# Editing an antibody Fv against an ImmA/IrrE family metallo-endopeptidase

Target, an ImmA/IrrE family metallo-endopeptidase from Mogibacterium, possibly a single domain: MTRYEKLLAEYEDRVSVYERPSLIDGFIIDDCILINTHLTESEKLCILAEELGHYETSVGDLTFLDSIPKLKQEYRARKWGIEKICPYSTIQTAISNGCSNVYELSEELDLSVNFLNEALRYYNFI

Starting Fv, numbered sequentially along each chain: VH: EVQLQESGPGLVQPSQSLSITCTVSGFSLSKYAVHWVRQSPGKGLEWLGVIYAKGKQNYNAAFISRLSISKDNSKSQVFFKMNSLQTNDTAIYFCVRLTGLLVTTDYWGQGTLVTVSA VL: DVLMTQTPLSLPVSLGDQASISCRSSQTEYAEDFYNYLEWYLQKPGQSPKLLIYKGSNRYSGVPDRFSGSGSGTDFTLKISRVEAADLGVYYCFQNFMGPGTFGGGTKLEIK

All structures and outcomes here are computed predictions, not laboratory measurements.

## Round 1

The edits are heavy-chain tyrosine 52 to serine, alanine 53 to tryptophan and lysine 54 to alanine (CDR-H2), plus light-chain phenylalanine 97 to isoleucine (CDR-L3). Together they should make predicted binding much weaker.

In the parent, heavy-chain Tyr52 rests against target Gly98 and hydrogen-bonds to Glu104. Heavy-chain Ala53 and Lys54 lie by target Ser96 and Asn97, and light-chain Phe97 covers target Val102. The variant cannot be placed reliably, so no single edit can be blamed. The starting design remains the parent.

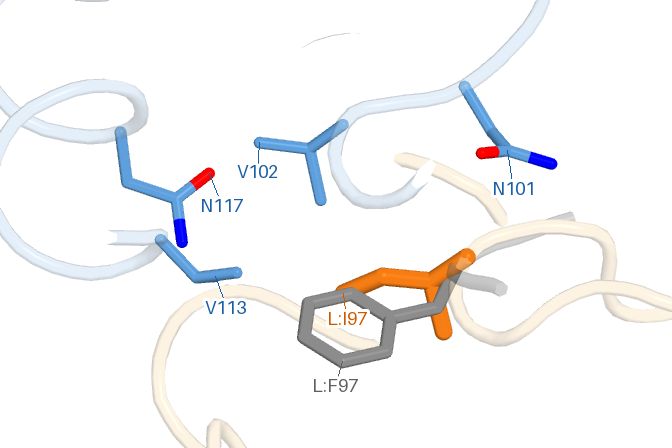
Light-chain phenylalanine 97 to isoleucine near target Val102 and Asn117, with the old side chain gray, the new one orange and target residues blue. Throughout, dashed lines are the polar contacts of just the one model drawn; some don't hold up in repeat predictions, and the text doesn't count them.

## Round 2

Engineered into the parent, light-chain tyrosine 37 to arginine (CDR-L1) greatly loosens predicted binding.

The tyrosine contacts target Val102 and Ile126 while hydrogen-bonding to Asn117. With arginine, no dependable complex emerges. A flexible, charged side chain probably suits these nonpolar neighbors less well than a ring. Tyr37 stays.

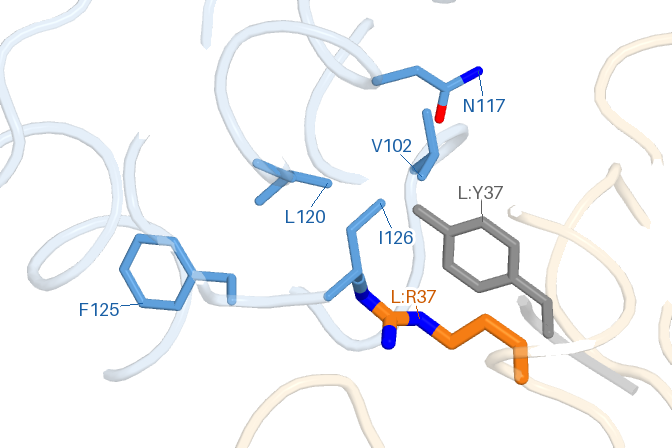
Light-chain tyrosine 37 to arginine, with target Val102, Asn117 and Ile126.

## Round 3

This variant combines heavy-chain alanine 53 to glycine and asparagine 58 to isoleucine (CDR-H2), heavy-chain leucine 102 to arginine (CDR-H3) and light-chain phenylalanine 97 to asparagine. It is expected to show weaker binding than the parent.

Heavy-chain Ala53 and Asn58 only graze the target. The other edits put polar groups at nonpolar contacts: heavy-chain Leu102 meets target Ile95 and Phe125, and light-chain Phe97 meets target Val102. These are the likelier causes, though the variant's placement is too uncertain to tell. Nothing is kept.

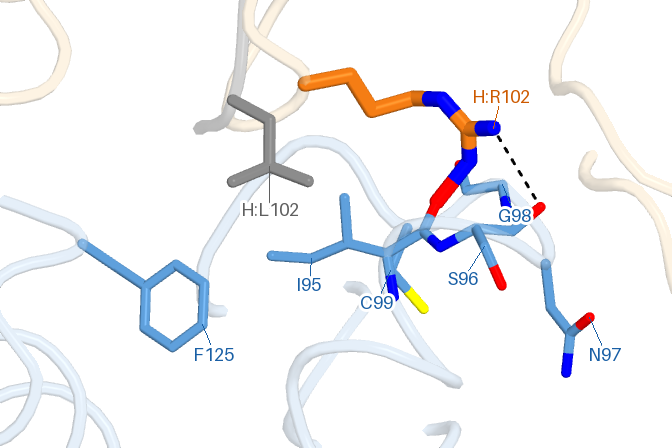
Heavy-chain leucine 102 to arginine, with target Ile95 and Phe125.

## Round 4

With heavy-chain alanine 33 to serine (CDR-H1), heavy-chain tyrosine 52 to asparagine and light-chain aspartate 33 to tyrosine (CDR-L1), the modelled binder engages the target more strongly than the parent does.

Light-chain Asp33 has a hydrogen bond to target Asn117 and a salt bridge to Arg121. Tyrosine instead lies along that helix, against Asn117, Glu118 and Arg121, and hydrogen-bonds to Glu118. Light-chain Asn96 gains a hydrogen bond to the target Ser100 backbone. In the heavy chain, Asn52 gives up the bond to target Glu104, and Ser33 makes no steady contact.

The broader helix contact may outweigh the lost polar pairings, but no edit is isolated. All three enter the parent.

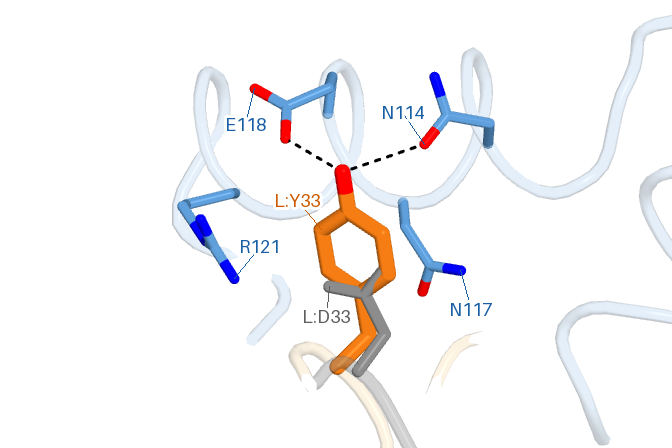
Light-chain aspartate 33 to tyrosine, with target Asn117, Glu118 and Arg121.

## Round 5

With heavy-chain lysine 54 to aspartate in place, predicted binding is about the same.

The shorter side chain largely withdraws from target Asn97, while heavy-chain Asn58 gains a hydrogen bond to target Glu104. Tolerance of a charge reversal suggests that this position contributes little, or that the changes offset. The parent keeps lysine.

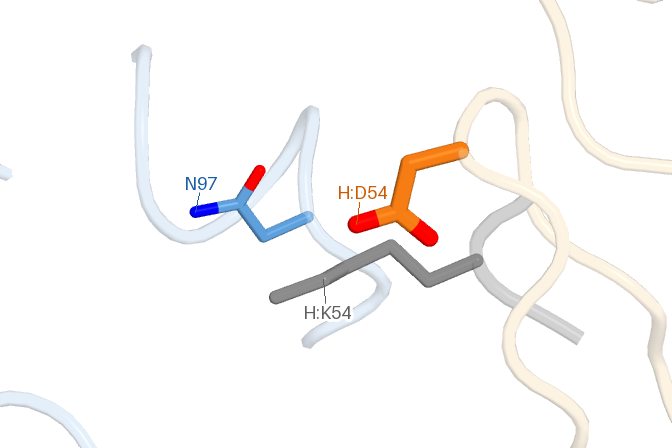
Heavy-chain lysine 54 to aspartate, with target Asn97.

## Round 6

Adding heavy-chain leucine 101 to tyrosine and leucine 102 to arginine (CDR-H3), with light-chain tyrosine 30 to asparagine (CDR-L1) and asparagine 96 to glycine (CDR-L3), should make predicted binding much weaker.

The parent's two leucines cover target Ile95, Leu105 and Phe125. Light-chain Tyr30 leans on target Val113 and Asn114, and light-chain Asn96 bonds to the target Ser100 backbone. The variant has no trustworthy arrangement. Heavy-chain Arg102, shared with round 3, is a suspect beside nonpolar residues, but the edits cannot be separated. The set is dropped.

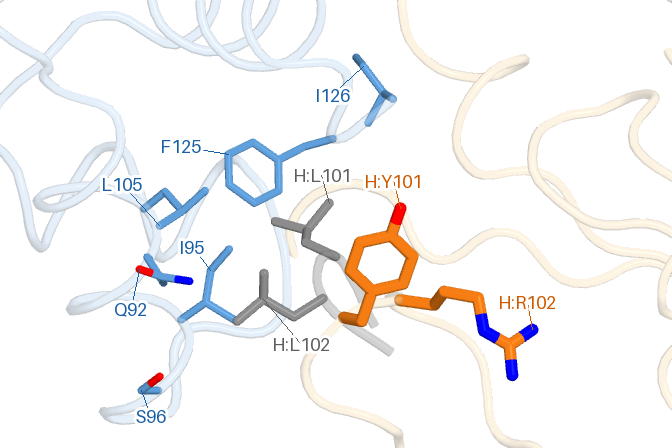
Heavy-chain leucine 101 to tyrosine and leucine 102 to arginine, laid onto the parent's pose near target Ile95, Leu105 and Phe125.

## Round 7

Engineered into the parent together, heavy-chain glycine 100 to serine and threonine 104 to asparagine (CDR-H3), light-chain asparagine 36 to phenylalanine (CDR-L1) and light-chain phenylalanine 97 to tyrosine tighten predicted binding.

Light-chain Tyr97 keeps the ring's contacts with target Val102 and Tyr103 and adds a hydrogen bond to Asn117. Light-chain Phe36 retains target Ile126 and also reaches Arg121. Heavy-chain Ser100 just brushes target Ile95, and heavy-chain Asn104 has no consistent partner. The light-chain edits offer the clearer explanation, although credit belongs to the group. All four carry forward.

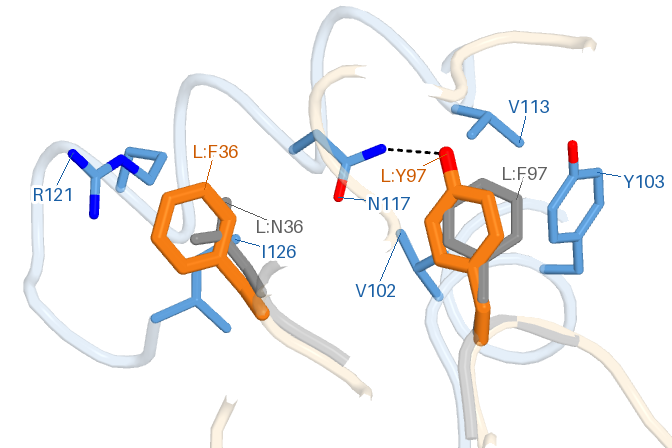
Light-chain phenylalanine 97 to tyrosine and asparagine 36 to phenylalanine, with target Val102, Asn117, Arg121 and Ile126.

## Round 8

The variant with heavy-chain leucine 101 to alanine, heavy-chain leucine 102 to isoleucine and light-chain phenylalanine 36 to glycine is expected to bind far more weakly than the parent.

The binder shifts on the target. Heavy-chain Ala101 loses the leucine's contacts with target Ile95 and Leu120, while heavy-chain Ile102 spreads to target Ser100, Leu105 and Leu120. Light-chain Gly36 scarcely reaches target Ile126. Light-chain Asn96 loses its hydrogen bond, and light-chain Glu32 ends up near the like-charged target Glu118. Removing side-chain bulk plausibly unseats the interface. The parent stands.

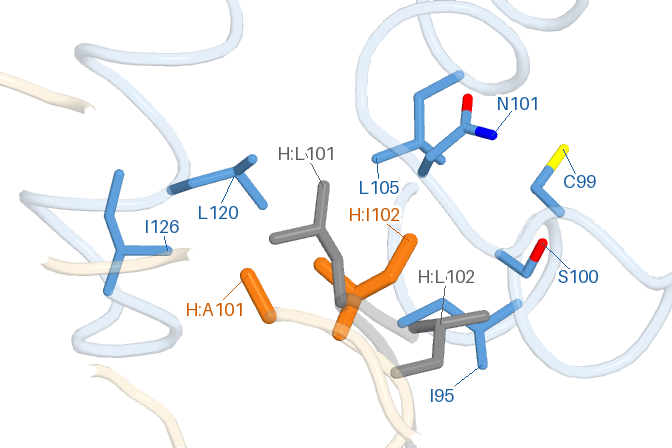
Heavy-chain leucine 101 to alanine and leucine 102 to isoleucine, with the parent laid onto the new pose near target Ile95, Leu105 and Leu120.

## Round 9

With light-chain tyrosine 33 to threonine, tyrosine 97 to arginine and glycine 99 to serine (CDR-L3), the modelled binder engages the target much less strongly than the parent does.

In the parent, light-chain Tyr33 lies along the target helix, now hydrogen-bonding to Asn114. Light-chain Tyr97 bridges target Val102, Tyr103 and Asn117, and light-chain Gly99 skims target Asn101. Losing both rings may explain why the variant finds no convincing fit. None of the edits is retained.

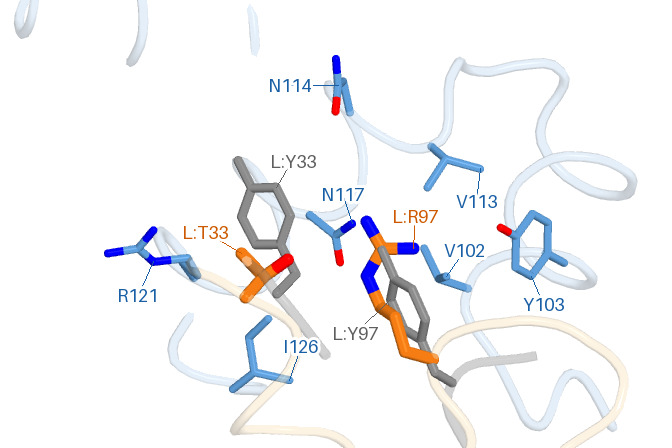
Light-chain tyrosine 97 to arginine and tyrosine 33 to threonine, with target Val102, Asn114, Asn117 and Arg121.

## Round 10

With light-chain phenylalanine 36 to histidine in place, the binder is predicted to hold the target about equally well.

The smaller, more polar ring keeps target Ile126 but loses Arg121, suggesting that the arginine contact adds little. Phenylalanine stays.

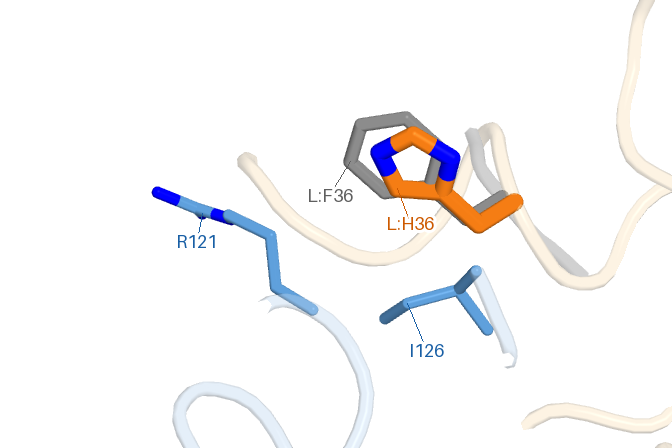
Light-chain phenylalanine 36 to histidine, with target Arg121 and Ile126.

## Round 11

Adding light-chain tyrosine 33 to leucine should make predicted binding much weaker.

This lone edit removes the ring lying against target Asn117, Glu118 and Arg121 and the hydroxyl available to Asn114, and no reliable complex forms. The starting aspartate does allow a complex, so a ring is not indispensable. This polar face probably needs a side chain able to reach it with a polar group, which leucine lacks and threonine may be too short to supply. Tyr33 remains.

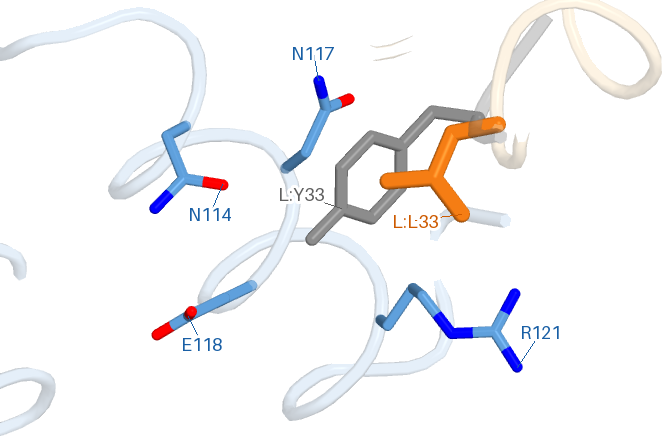
Light-chain tyrosine 33 to leucine, with target Asn114, Asn117, Glu118 and Arg121.

## Round 12

Engineered into CDR-L3, light-chain asparagine 96 to threonine, methionine 98 to asparagine and glycine 99 to serine loosen predicted binding.

Light-chain Thr96 loses the hydrogen bond to the target Ser100 backbone and only grazes Asn101. Light-chain Asn98 still meets target Tyr103, though with a smaller, more polar side chain, and light-chain Ser99 adds no firm contact. Light-chain Tyr33 also loses its bond to target Asn114. Several small losses may add up. The parent is unchanged.

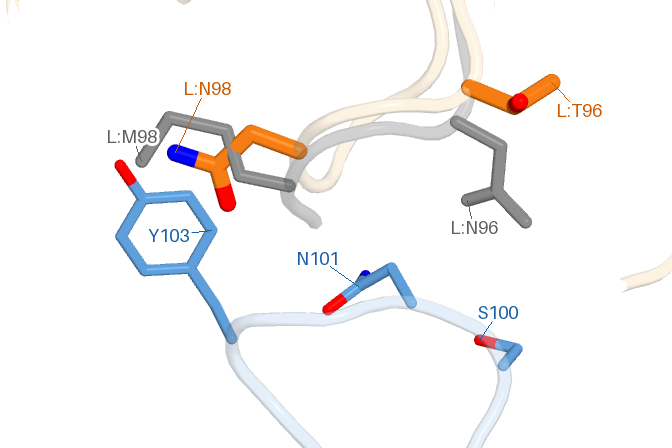
Light-chain methionine 98 to asparagine and asparagine 96 to threonine, with target Ser100, Asn101 and Tyr103.

## Round 13

The light-chain phenylalanine 36 to lysine variant is expected to show binding on par with the parent.

Like histidine, lysine keeps target Ile126 and lets go of Arg121. Its methylene groups probably supply enough surface, so aromaticity seems unnecessary here. The parent retains phenylalanine.

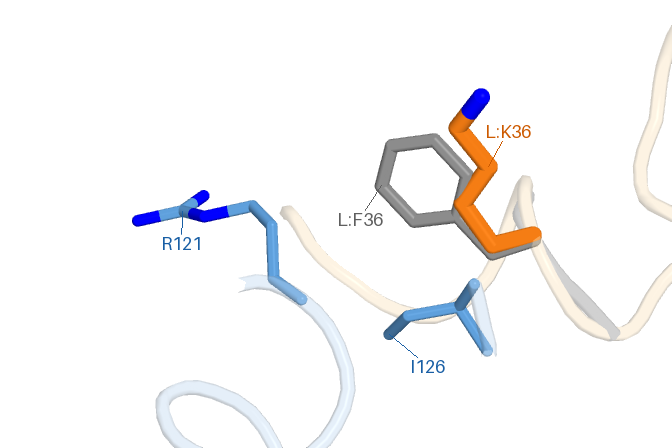
Light-chain phenylalanine 36 to lysine, with target Arg121 and Ile126.

## Round 14

With light-chain lysine 55 to tyrosine (CDR-L2), the modelled binder engages the target far less strongly than the parent does.

Lysine hydrogen-bonds to the backbone of target Phe125, whereas tyrosine makes only glancing contact. Light-chain Tyr30 loses target Val113, and light-chain Tyr33 its bond to target Asn114. New contacts from heavy-chain Ser100 and Leu101, to target Ser100 and Leu105 respectively, do not compensate. A flexible amine probably reaches the backbone in a way the rigid ring cannot. Lys55 stays.

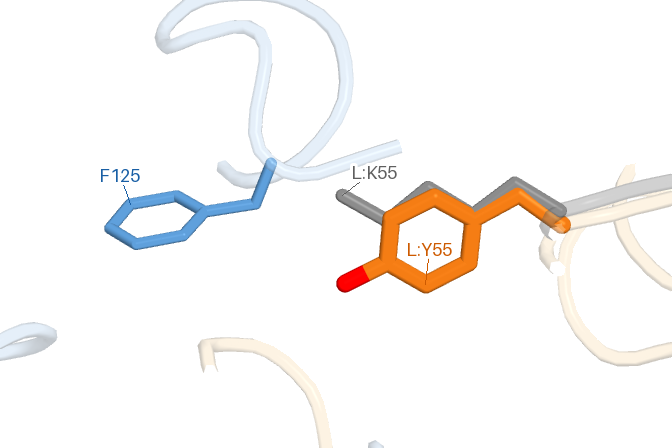
Light-chain lysine 55 to tyrosine, with target Phe125.

## Round 15

With heavy-chain leucine 101 to tyrosine in place, the binder is predicted to hold the target better.

Leucine contacts target Ile95 and Leu120. Tyrosine keeps both, extends to Ser100, Asn101, Leu105, Phe125 and Ile126, and hydrogen-bonds to the Val102 backbone. It appears to fill a largely nonpolar pocket and anchor its hydroxyl there. Light-chain Tyr97 gains a backbone-to-backbone bond with target Val102, which light-chain Met98 now touches in place of Tyr37.

The light-chain bonds from Tyr33 to target Asn114 and from Asn96 to target Ser100 disappear, so neither seems essential. The same edit appears in round 6, whose loss therefore probably reflects the accompanying edits or the earlier parent. Tyr101 is kept.

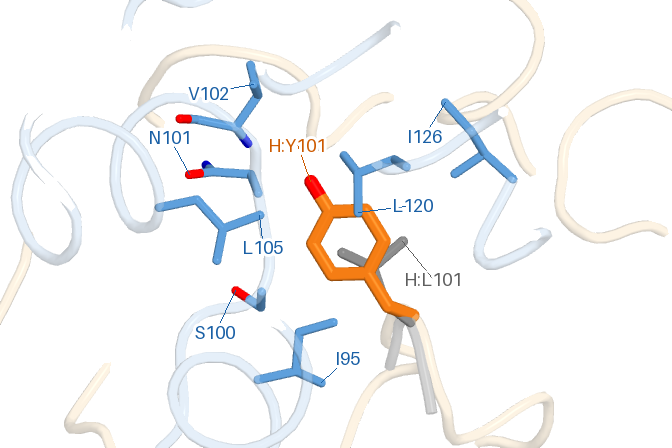
Heavy-chain leucine 101 to tyrosine, with target Ile95, Val102, Leu105, Leu120 and Ile126.

## The resulting design

The round 15 variant is the best overall, combining that edit with those of rounds 4 and 7. It is predicted to bind far better than the start, with moderate confidence in its modelled interface.

Final Fv: VH: EVQLQESGPGLVQPSQSLSITCTVSGFSLSKYSVHWVRQSPGKGLEWLGVINAKGKQNYNAAFISRLSISKDNSKSQVFFKMNSLQTNDTAIYFCVRLTSYLVNTDYWGQGTLVTVSA VL: DVLMTQTPLSLPVSLGDQASISCRSSQTEYAEYFYFYLEWYLQKPGQSPKLLIYKGSNRYSGVPDRFSGSGSGTDFTLKISRVEAADLGVYYCFQNYMGPGTFGGGTKLEIK

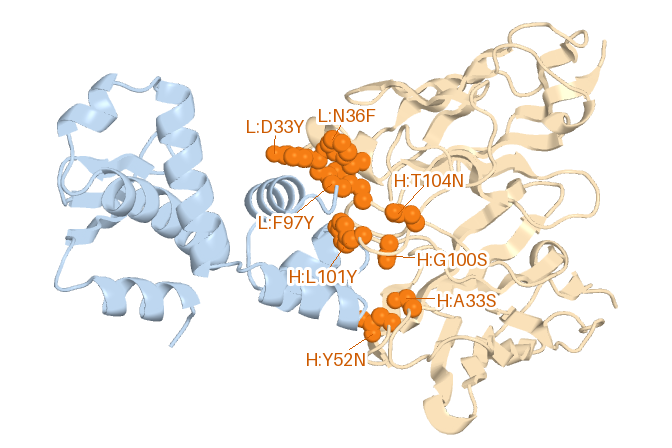
The final complex, with the target pale blue, the binder pale orange and side chains that differ from the start as orange spheres.

## What this target wants from a binder

The predictions favor filling the patch around target Ile95, Leu105, Leu120 and Phe125 from CDR-H3. Tyrosine at heavy-chain 101 supplies bulk and a hydrogen bond to the target Val102 backbone, with leucine beside it at 102. Alanine at 101 and arginine at 102 look unpromising, though neither is tested alone.

In the light chain, single edits support tyrosine at 33 against the polar helix face, tyrosine at 37 between target Asn117 and Ile126, and lysine at 55 for the target Phe125 backbone. Leucine, arginine and tyrosine, respectively, are the replacements to avoid. Grouped edits also favor an aromatic at light-chain 97, probably best a tyrosine linking target Val102 and Asn117, and retaining light-chain Asn96, Met98 and Gly99.

The predictions leave more freedom at heavy-chain 54, which accepts either charge, and at light-chain 36, where phenylalanine, histidine and lysine all reach target Ile126.